The surface that the nanobody covers on its target, a BolA-family transcriptional regulator from Roseibium hamelinense, is built from helices, loops and a little β-strand. It mixes apolar side chains with polar and acidic ones. All structures and outcomes described here are computed from models of the interface, and none is measured.

The target, which may be one domain of the protein, is: MSVKKTIETKLQEQFAPVHLNVIDESENHRGHGGWREGGETHFRVQIASTAFDGMSRVNRHRAINDVLAQELQDGVHALAIEARSPDEPDTRIR

The starting nanobody is: QVQLVESGGGLVQAGGSLRLSCAASGFTFSEETMHWYRQAPGKEREWVAAIRPGSGKAHYADSVKGRFTISRDNAKNTVYLQMNSLKPEDTAVYYCNVLIRKRPFVFRQYWGQGTQVTVSA

This is the structural model for those sequences.
Amino acid sequence: MSVKKTIETKLQEQFAPVHLNVIDESENHRGHGGWREGGETHFRVQIASTAFDGMSRVNRHRAINDVLAQELQDGVHALAIEARSPDEPDTRIR
Amino acid sequence: QVQLVESGGGLVQAGGSLRLSCAASGFTFSEETMHWYRQAPGKEREWVAAIRPGSGKAHYADSVKGRFTISRDNAKNTVYLQMNSLKPEDTAVYYCNVLIRKRPFVFRQYWGQGTQVTVSA
């Protein structure tokens, strides 16, 4: 099972998001001749969940990092988190 | 104990309508956001709609916006999904779901057993 799929599964189980998009940004550097098997080192997580209602940005990031601690230890180098309550505007589209 | 029981599924022709119900017990229904998910054969379970407590504000997956309406009746501890303009791709087992906070950062999902919706061409 891929790292992307593992991240998706863990976040779905823990937060029941109304929106979840996990993007492997490592593939943006897929070059001819230089592309590496097993990238999956840089991810963007876009997540909307009622679990985040009343949580500060810091606590939302803490909660997500706690869920994904194993992946961060095993090879995920960068994790960009966009976590919101469903009633908050989608800040990705500023 | 948390229990969610879905009903109202069935066989319907494309363009038709169905109304699903989910009877809930074992938690304070009026204080929780309720969800519908679905799982088509050979596919992963996907979120469909949510309805918040209090205001009753609803959220929908793009694939169902304008066709499905989620609603709730707190006096009956029941959440509904009105499905209109049904398409064959809406064929799935539909699940009721609630996410309950047990501790500040610990949540537990509860699922019903599901109700089958089949949309024939």
């Amino acid at each position: 099972m891929s790292v992307k799929k593992t991240i998706e599964t863990k976040l779905q189980e823990q937060f029941a998001p109304v929106h979840l998009n996990v993007i492997d940004e490592s593939e943006n550097h897929r070059g001819h001749g230089g592309w590496r098997e097993g990238g999956e080192t840089h991810f963007r997580v876009q997540i909307a969940s009622t679990a985040f209602d009343g949580m500060s940005r810091v606590n939302r990031h803490r909660a997500i990092n706690d869920v994904l601690a194993q992946e961060l230890q095993d090879g995920v180098h960068a994790l960009a988190i966009e976590a919101r309550s469903p009633d908050e505007p989608d800040t990705r589209i500023r | 104990q948390v229990q969610l029981v879905e009903s109202g599924g069935g066989l319907v022709q494309a363009g038709g309508s169905l109304r699903l119900s989910c009877a809930a017990s074992g938690f304070t229904f009026s204080e929780e956001t309720m969800h519908w998910y679905r799982q088509a054969p050979g596919k992963e379970r996907e979120w469909v709609a949510a309805i918040r407590p209090g205001s009753g504000k609803a959220h929908y997956a793009d694939s169902v916006k304008g066709r499905f309406t989620i609603s709730r009746d707190n006096a009956k501890n029941t959440v509904y999904l009105q499905m209109n303009s049904l398409k064959p791709e809406d064929t799935a087992v539909y699940y009721c779901n609630v996410l309950i906070r047990k501790r500040p950062f610990v949540f537990r999902q509860y699922w019903g057993q599901g109700t089958q919706v089949t949309v024939s061409a």

Residues are numbered sequentially along each chain, without an antibody numbering scheme. Mutations are always in the binder, and each design is made from and compared with the best so far, the incumbent. At the outset, CDR3 lies over the target's F15, A16, A51 and M55, CDR1 touches its T50, and CDR2 faces its acidic D53 and D87.

The first design is K57R/F105W. K57, in CDR2, forms a salt bridge with the target's D87, while F105, in CDR3, rests on its M55 and N59. Following these mutations, the complex is predicted to be about equally stable. R57 keeps the bridge and W105 adds the target's A63, but the binder's F107 leaves M55. Both mutations preserve the original chemistry, which may explain the small effect. Neither is kept.

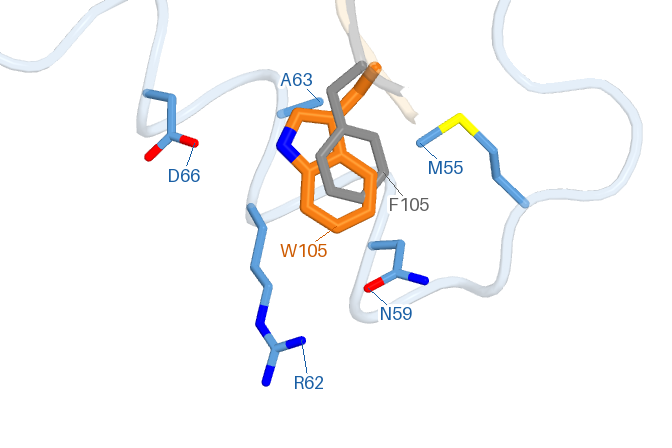
F105W beside the target's M55, N59, R62, A63 and D66, with the old side chain in gray, the new one in orange and target residues in blue. Dashes in these pictures mark polar contacts in a single prediction; only those that persist from model to model count as bonds in the text.

V106L/F107R alters two CDR3 neighbours. V106 has no consistent contact, whereas F107 lies against the target's F15, A51 and M55. The result is predicted to be a better binder and becomes the incumbent. L106 also stays clear of the target, but R107 lies along Q14 and F15 and hydrogen-bonds to Q14 through its own backbone. The binder's T33 gains a hydrogen bond to T50, its L99 reaches Q14, and its F105 shifts to R62 and A63. CDR3 appears to settle into a more favorable position, although the two mutations are not separated.

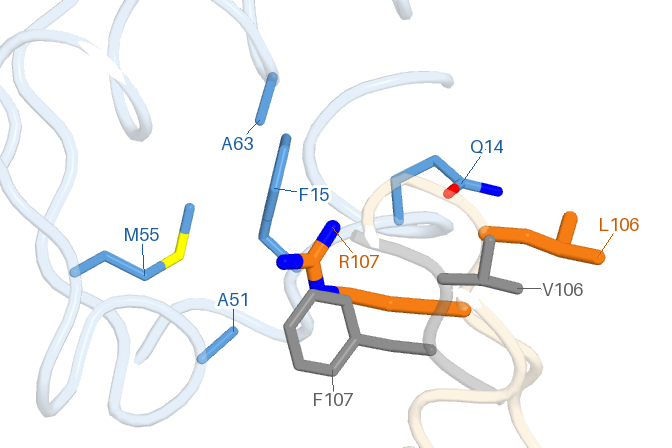
V106L/F107R with the target's Q14, F15, A51, M55 and A63.

R107L replaces the arginine that lies on the target's Q14 and F15. In the model, this mutation lowers affinity. Leucine touches F15 and A51, much as phenylalanine did, and the bond to Q14 disappears, as does that between the binder's T33 and T50. A new bond from the binder's R101 to the A51 backbone does not compensate. An apolar side chain here may draw the loop away from Q14. The arginine stays.

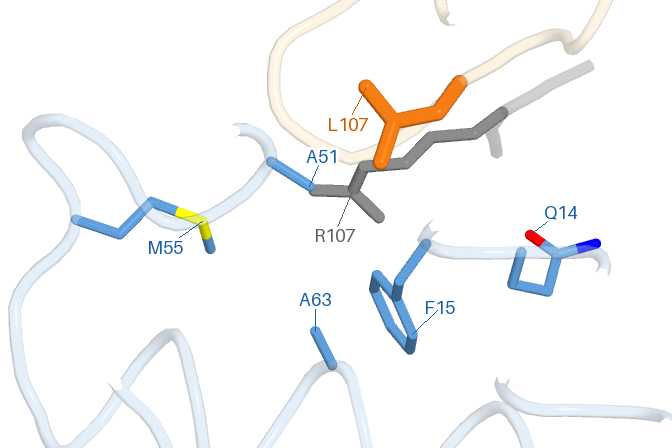
R107L with the target's Q14, F15, A51, M55 and A63.

P104R/R107N changes the same arginine along with a CDR3 proline that makes no lasting contact. Owing to this pair, the modelled complex strengthens, and both mutations are carried forward. N107 retains the backbone bond to the target's Q14 and adds a hydrogen bond to that residue's main chain, a task well suited to a short amide. R104 sits near the like-charged R62 of the target, so asparagine is the more plausible source of the gain, though removing proline could also relax the loop.

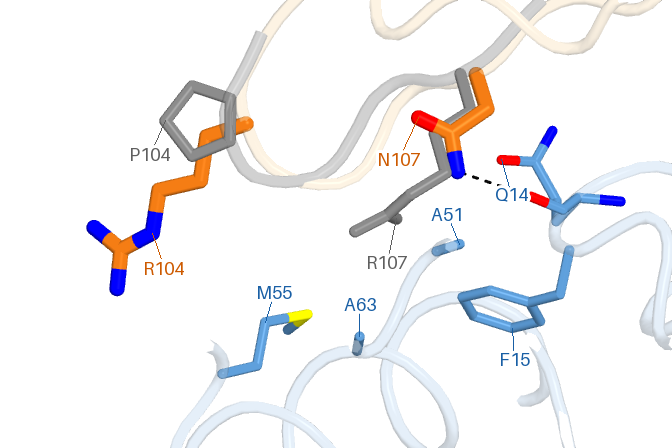
P104R/R107N with the target's Q14, F15, A51, M55 and A63.

In F105K/N107R, the residues replaced are the ring on the target's R62 and A63 and the asparagine bonded to its Q14. Introducing both mutations leaves predicted affinity about unchanged. K105 forms a salt bridge with the target's D66, and the binder's R104 moves away from R62, while R107 touches F15 without the bonds to Q14. Gains and losses may cancel, and the incumbent stands.

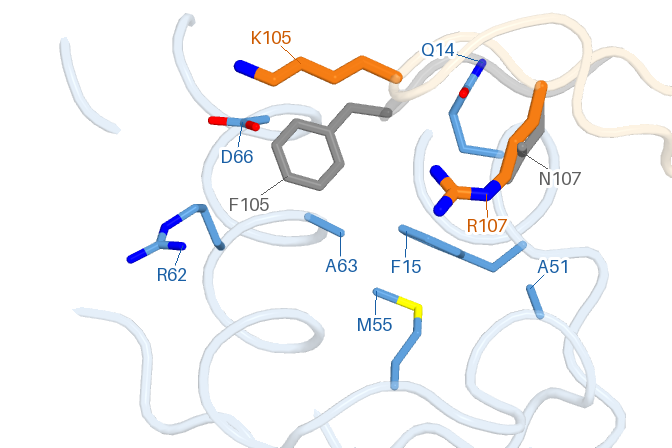
F105K/N107R with the target's Q14, F15, A51, M55, R62, A63 and D66.

F105L changes only the ring that rests on the target's R62 and A63. Following this mutation, the computed complex is less stable, so phenylalanine remains. Leucine moves along the helix to D66 and V67. It may fit poorly because it offers neither a broad aromatic face nor a charge to complement the aspartate.

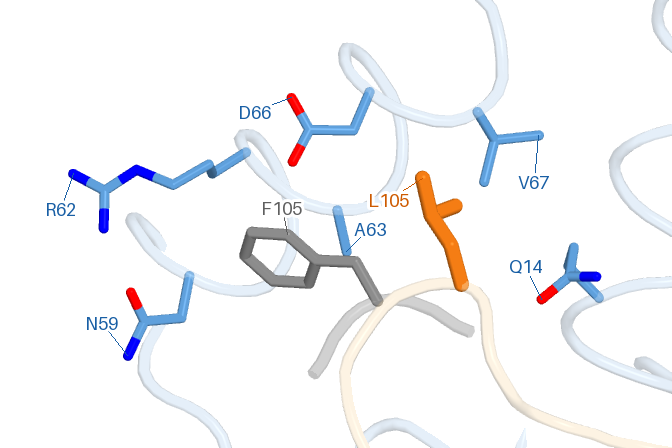
F105L with the target's Q14, N59, R62, A63, D66 and V67.

R52E/A58T lies in CDR2. R52 forms salt bridges with the target's D53 and D87, hydrogen-bonds to S85 and touches T50, while A58 has no regular partner. This design is expected to be a worse binder and is discarded. E52 still touches T50 but places a negative charge near both aspartates, and the binder's T33 loses its packing on T50. Since T58 remains off the interface, charge reversal is the likely cause.

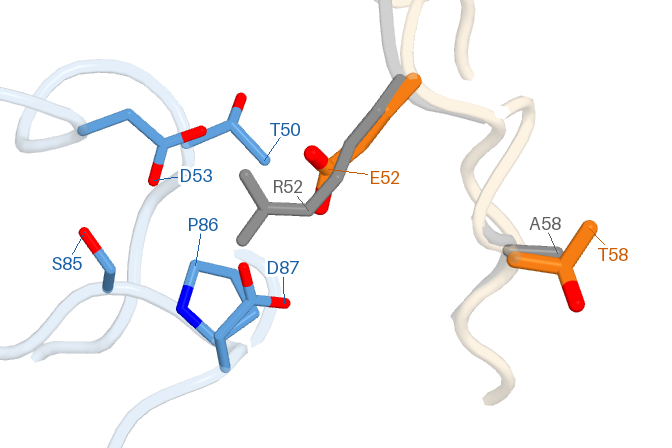
R52E/A58T with the target's T50, D53, S85, P86 and D87.

T33N/N107D replaces the CDR1 threonine bonded to the target's T50 and the asparagine bonded to its Q14. Together they lower predicted affinity sharply and are dropped. No reliable binding arrangement emerges, so there are no new contacts to interpret. Aspartate cannot donate a side-chain hydrogen bond as asparagine can, but either mutation could be responsible.

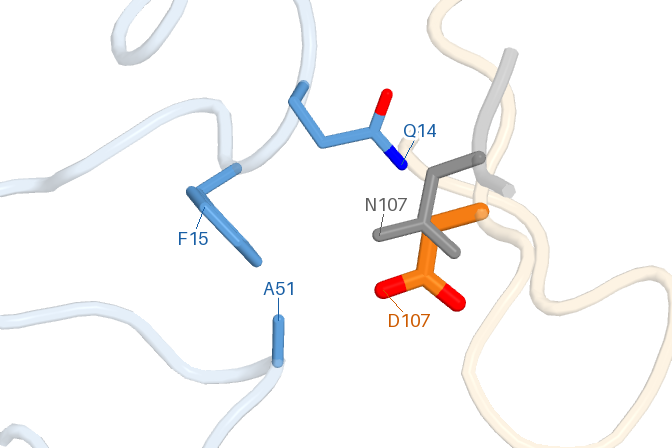
N107D with the target's Q14, F15 and A51.

T33I/Q109N pairs the same threonine with a CDR3 glutamine that hydrogen-bonds to the backbone of the target's Q12 and E13. With these mutations, the modelled complex weakens greatly, and the incumbent is retained. The binder again cannot be placed with confidence. A shorter amide at 109 might fall short of the backbone, although the effect of I33 cannot be separated from this.

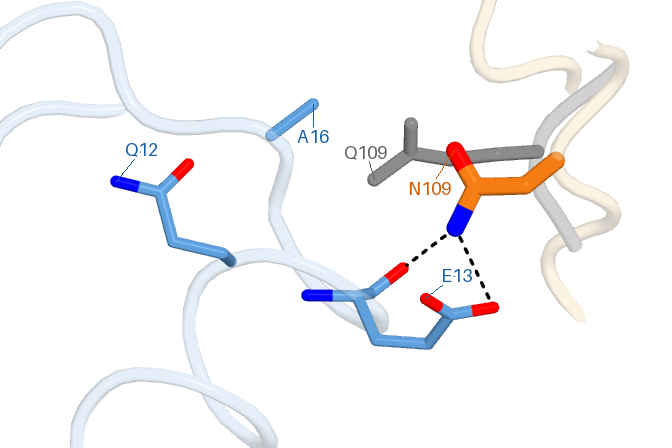
Q109N with the target's Q12, E13 and A16.

F105K now appears alone, replacing the ring on the target's R62 and A63. Introducing it leaves the computed affinity essentially unchanged, and it is not adopted. This time lysine finds no steady partner. Instead, the binder's R101 reaches A51 and the D53 backbone, its L106 meets Q14, and its R104 withdraws from R62. The loop seems able to rearrange and make up for the missing ring.

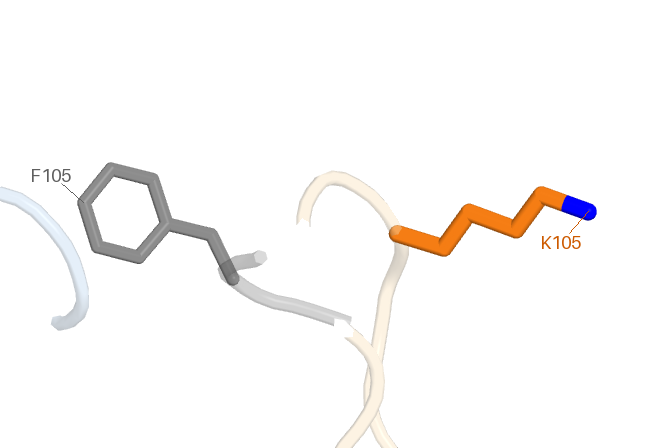
F105K, with the previous binder laid onto the new pose and no target residue near enough to be drawn.

N107G/Q109L replaces the two amides that bond to the target's main chain, at Q14 and at Q12 and E13 respectively. Following these mutations, the complex is predicted to be far less stable, and neither is kept. G107 preserves only the bond made by its own backbone, while L109 touches E13 and A16 without hydrogen bonding. Apolar contact apparently cannot replace the lost bonds, and glycine may also loosen the loop.

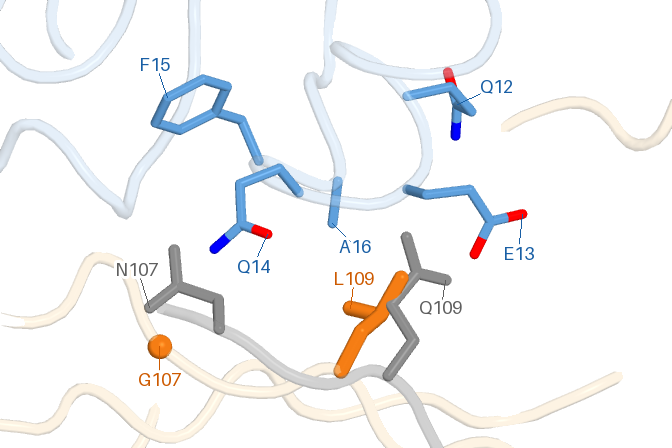
N107G/Q109L with the target's Q12, E13, Q14, F15 and A16.

T33E/Q109L removes the threonine on the target's T50 and the glutamine bonded to its Q12 and E13. The prediction is a much worse binder, which is set aside. The model yields no dependable pose. Glutamate would bring negative charge toward an acidic patch, but Q109L is shared with the preceding design and could account for the loss.

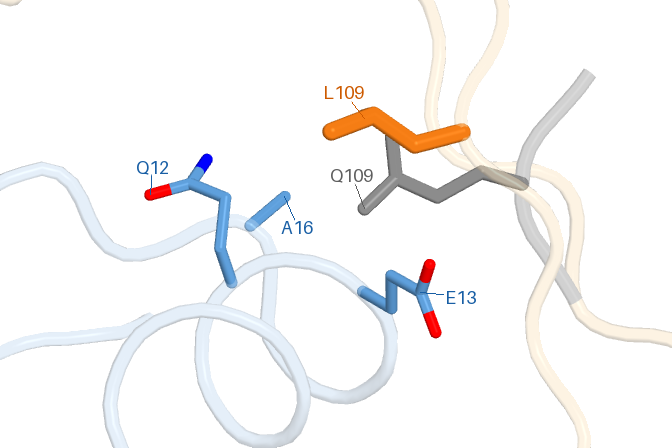
Q109L with the target's Q12, E13 and A16.

R52S/F105N replaces the arginine bridging the target's D53 and D87 and the ring on its R62 and A63. These mutations lower the expected affinity, leaving the incumbent in place. S52 merely grazes T50, and N105 hydrogen-bonds to D66. One new bond probably cannot repay two salt bridges and the aromatic packing. Unlike glutamate, serine adds no repulsion, which hints that the arginine is useful in itself.

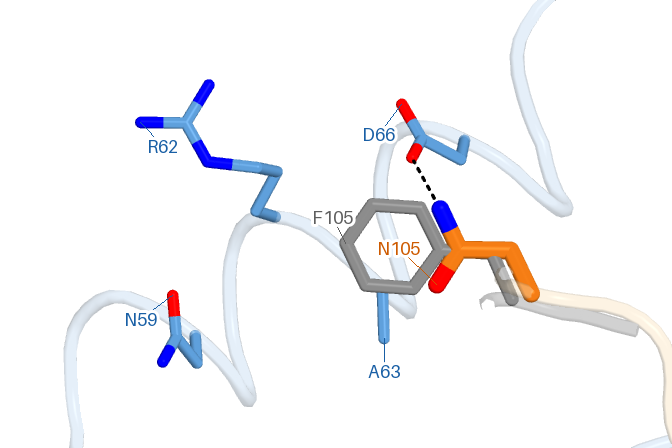
F105N with the target's N59, R62, A63 and D66.

R52F/K57W exchanges two basic CDR2 residues, both paired with the target's D87 and one also with D53, for aromatics. Owing to these mutations, the predicted complex weakens severely, and both are rejected. No convincing docked structure is obtained. Bulky neutral rings would plausibly leave the aspartates without charged partners.

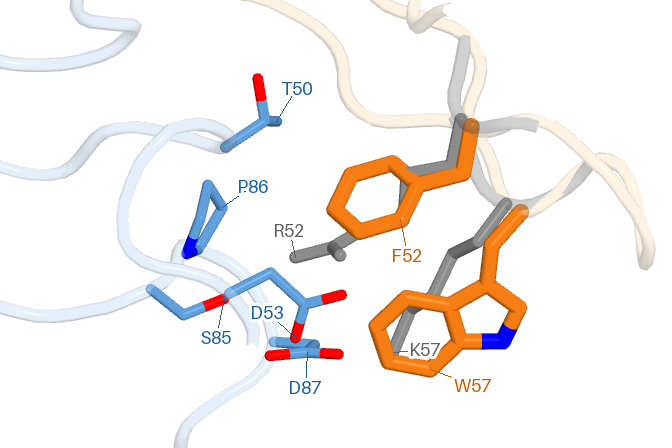
R52F/K57W with the target's T50, D53, S85, P86 and D87.

T33W changes only the threonine that touches and hydrogen-bonds to the target's T50. Introducing it increases predicted affinity, and this design becomes the incumbent. The indole spans T50, D53, P86 and D87. The binder's H35 takes over the hydrogen bond to T50 and its H59 bonds to D87, although its Y37 loses a bond to Q12 and its R52 and K57 give up some packing. The broader contact probably outweighs these losses. Threonine is therefore dispensable, and its removal alone does not explain the earlier paired results.

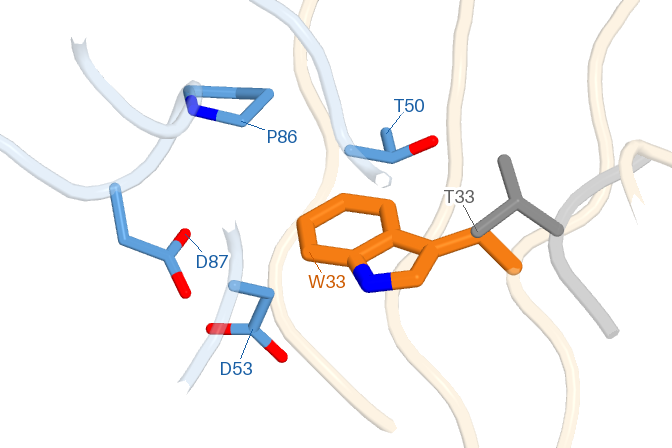
T33W with the target's T50, D53, P86 and D87.

H59L replaces a CDR2 histidine that lies on the target's P86 and D87 and hydrogen-bonds to the latter. Following this mutation, the modelled complex is less stable, so histidine is retained. Leucine keeps only the contact with P86. The site seems to reward a side chain that can both cover the proline and donate a bond to the carboxylate.

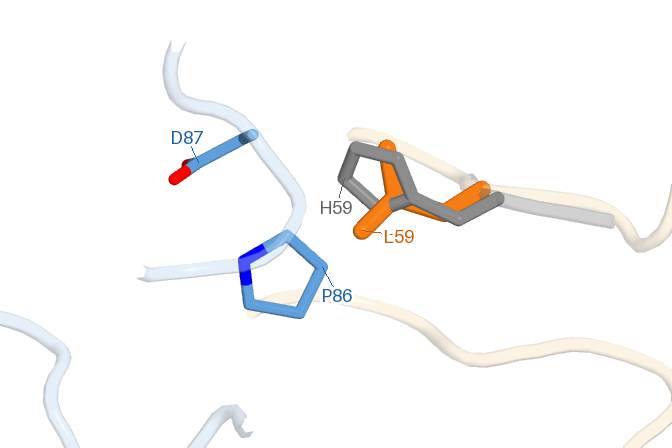
H59L with the target's P86 and D87.

L99N alters the CDR3 leucine resting on the target's F15 and A16. It is predicted to give a far worse binder and is not kept. Asparagine only brushes Q14, F15, A16 and A51, and the binder's N107 loses its backbone bond to Q14. Leucine probably serves as a hydrophobic anchor that also positions the rest of the loop.

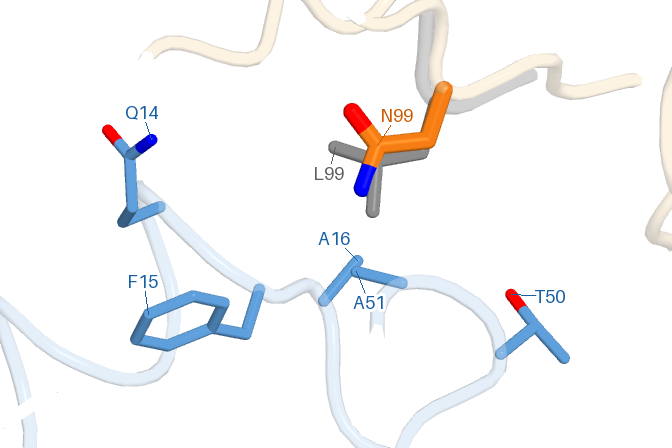
L99N with the target's Q14, F15, A16, T50 and A51.

The best design overall carries T33W/P104R/V106L/F107N. It is predicted to bind far better than the starting nanobody, with moderate confidence in the modelled interface.

Its sequence is: QVQLVESGGGLVQAGGSLRLSCAASGFTFSEEWMHWYRQAPGKEREWVAAIRPGSGKAHYADSVKGRFTISRDNAKNTVYLQMNSLKPEDTAVYYCNVLIRKRRFLNRQYWGQGTQVTVSA

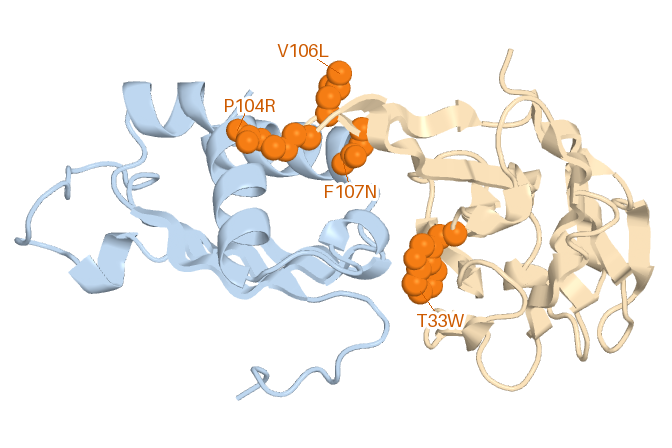
The final complex, with the target in pale blue, the binder in pale orange and the side chains that differ from the start as orange spheres.

The predictions favor a binder that matches each part of this surface with different chemistry. In CDR3, they favor hydrophobic L99 on the target's F15 and A16, flanked by the amides N107 and Q109, which bond to its backbone from Q12 to Q14. Arginine is also tolerated at 107, and the evidence for Q109 comes only from paired mutations. On the target's loops around T50, D53, P86 and D87, they favor a large aromatic at binder position 33, a positive charge at 52 and a hydrogen-bonding ring at 59, with K57 left basic. Position 105 is more permissive, accepting phenylalanine or lysine, while no direct benefit is evident from R104 or L106. The binder's H35 on T50, E44 on K5 and W47 on V18 complete the interface but are never varied.

The predictions disfavor acidic or neutral replacements for the basic residues facing the target's aspartates, a polar residue at 99, leucine at 59, 105 or 107, and combinations that remove Q109.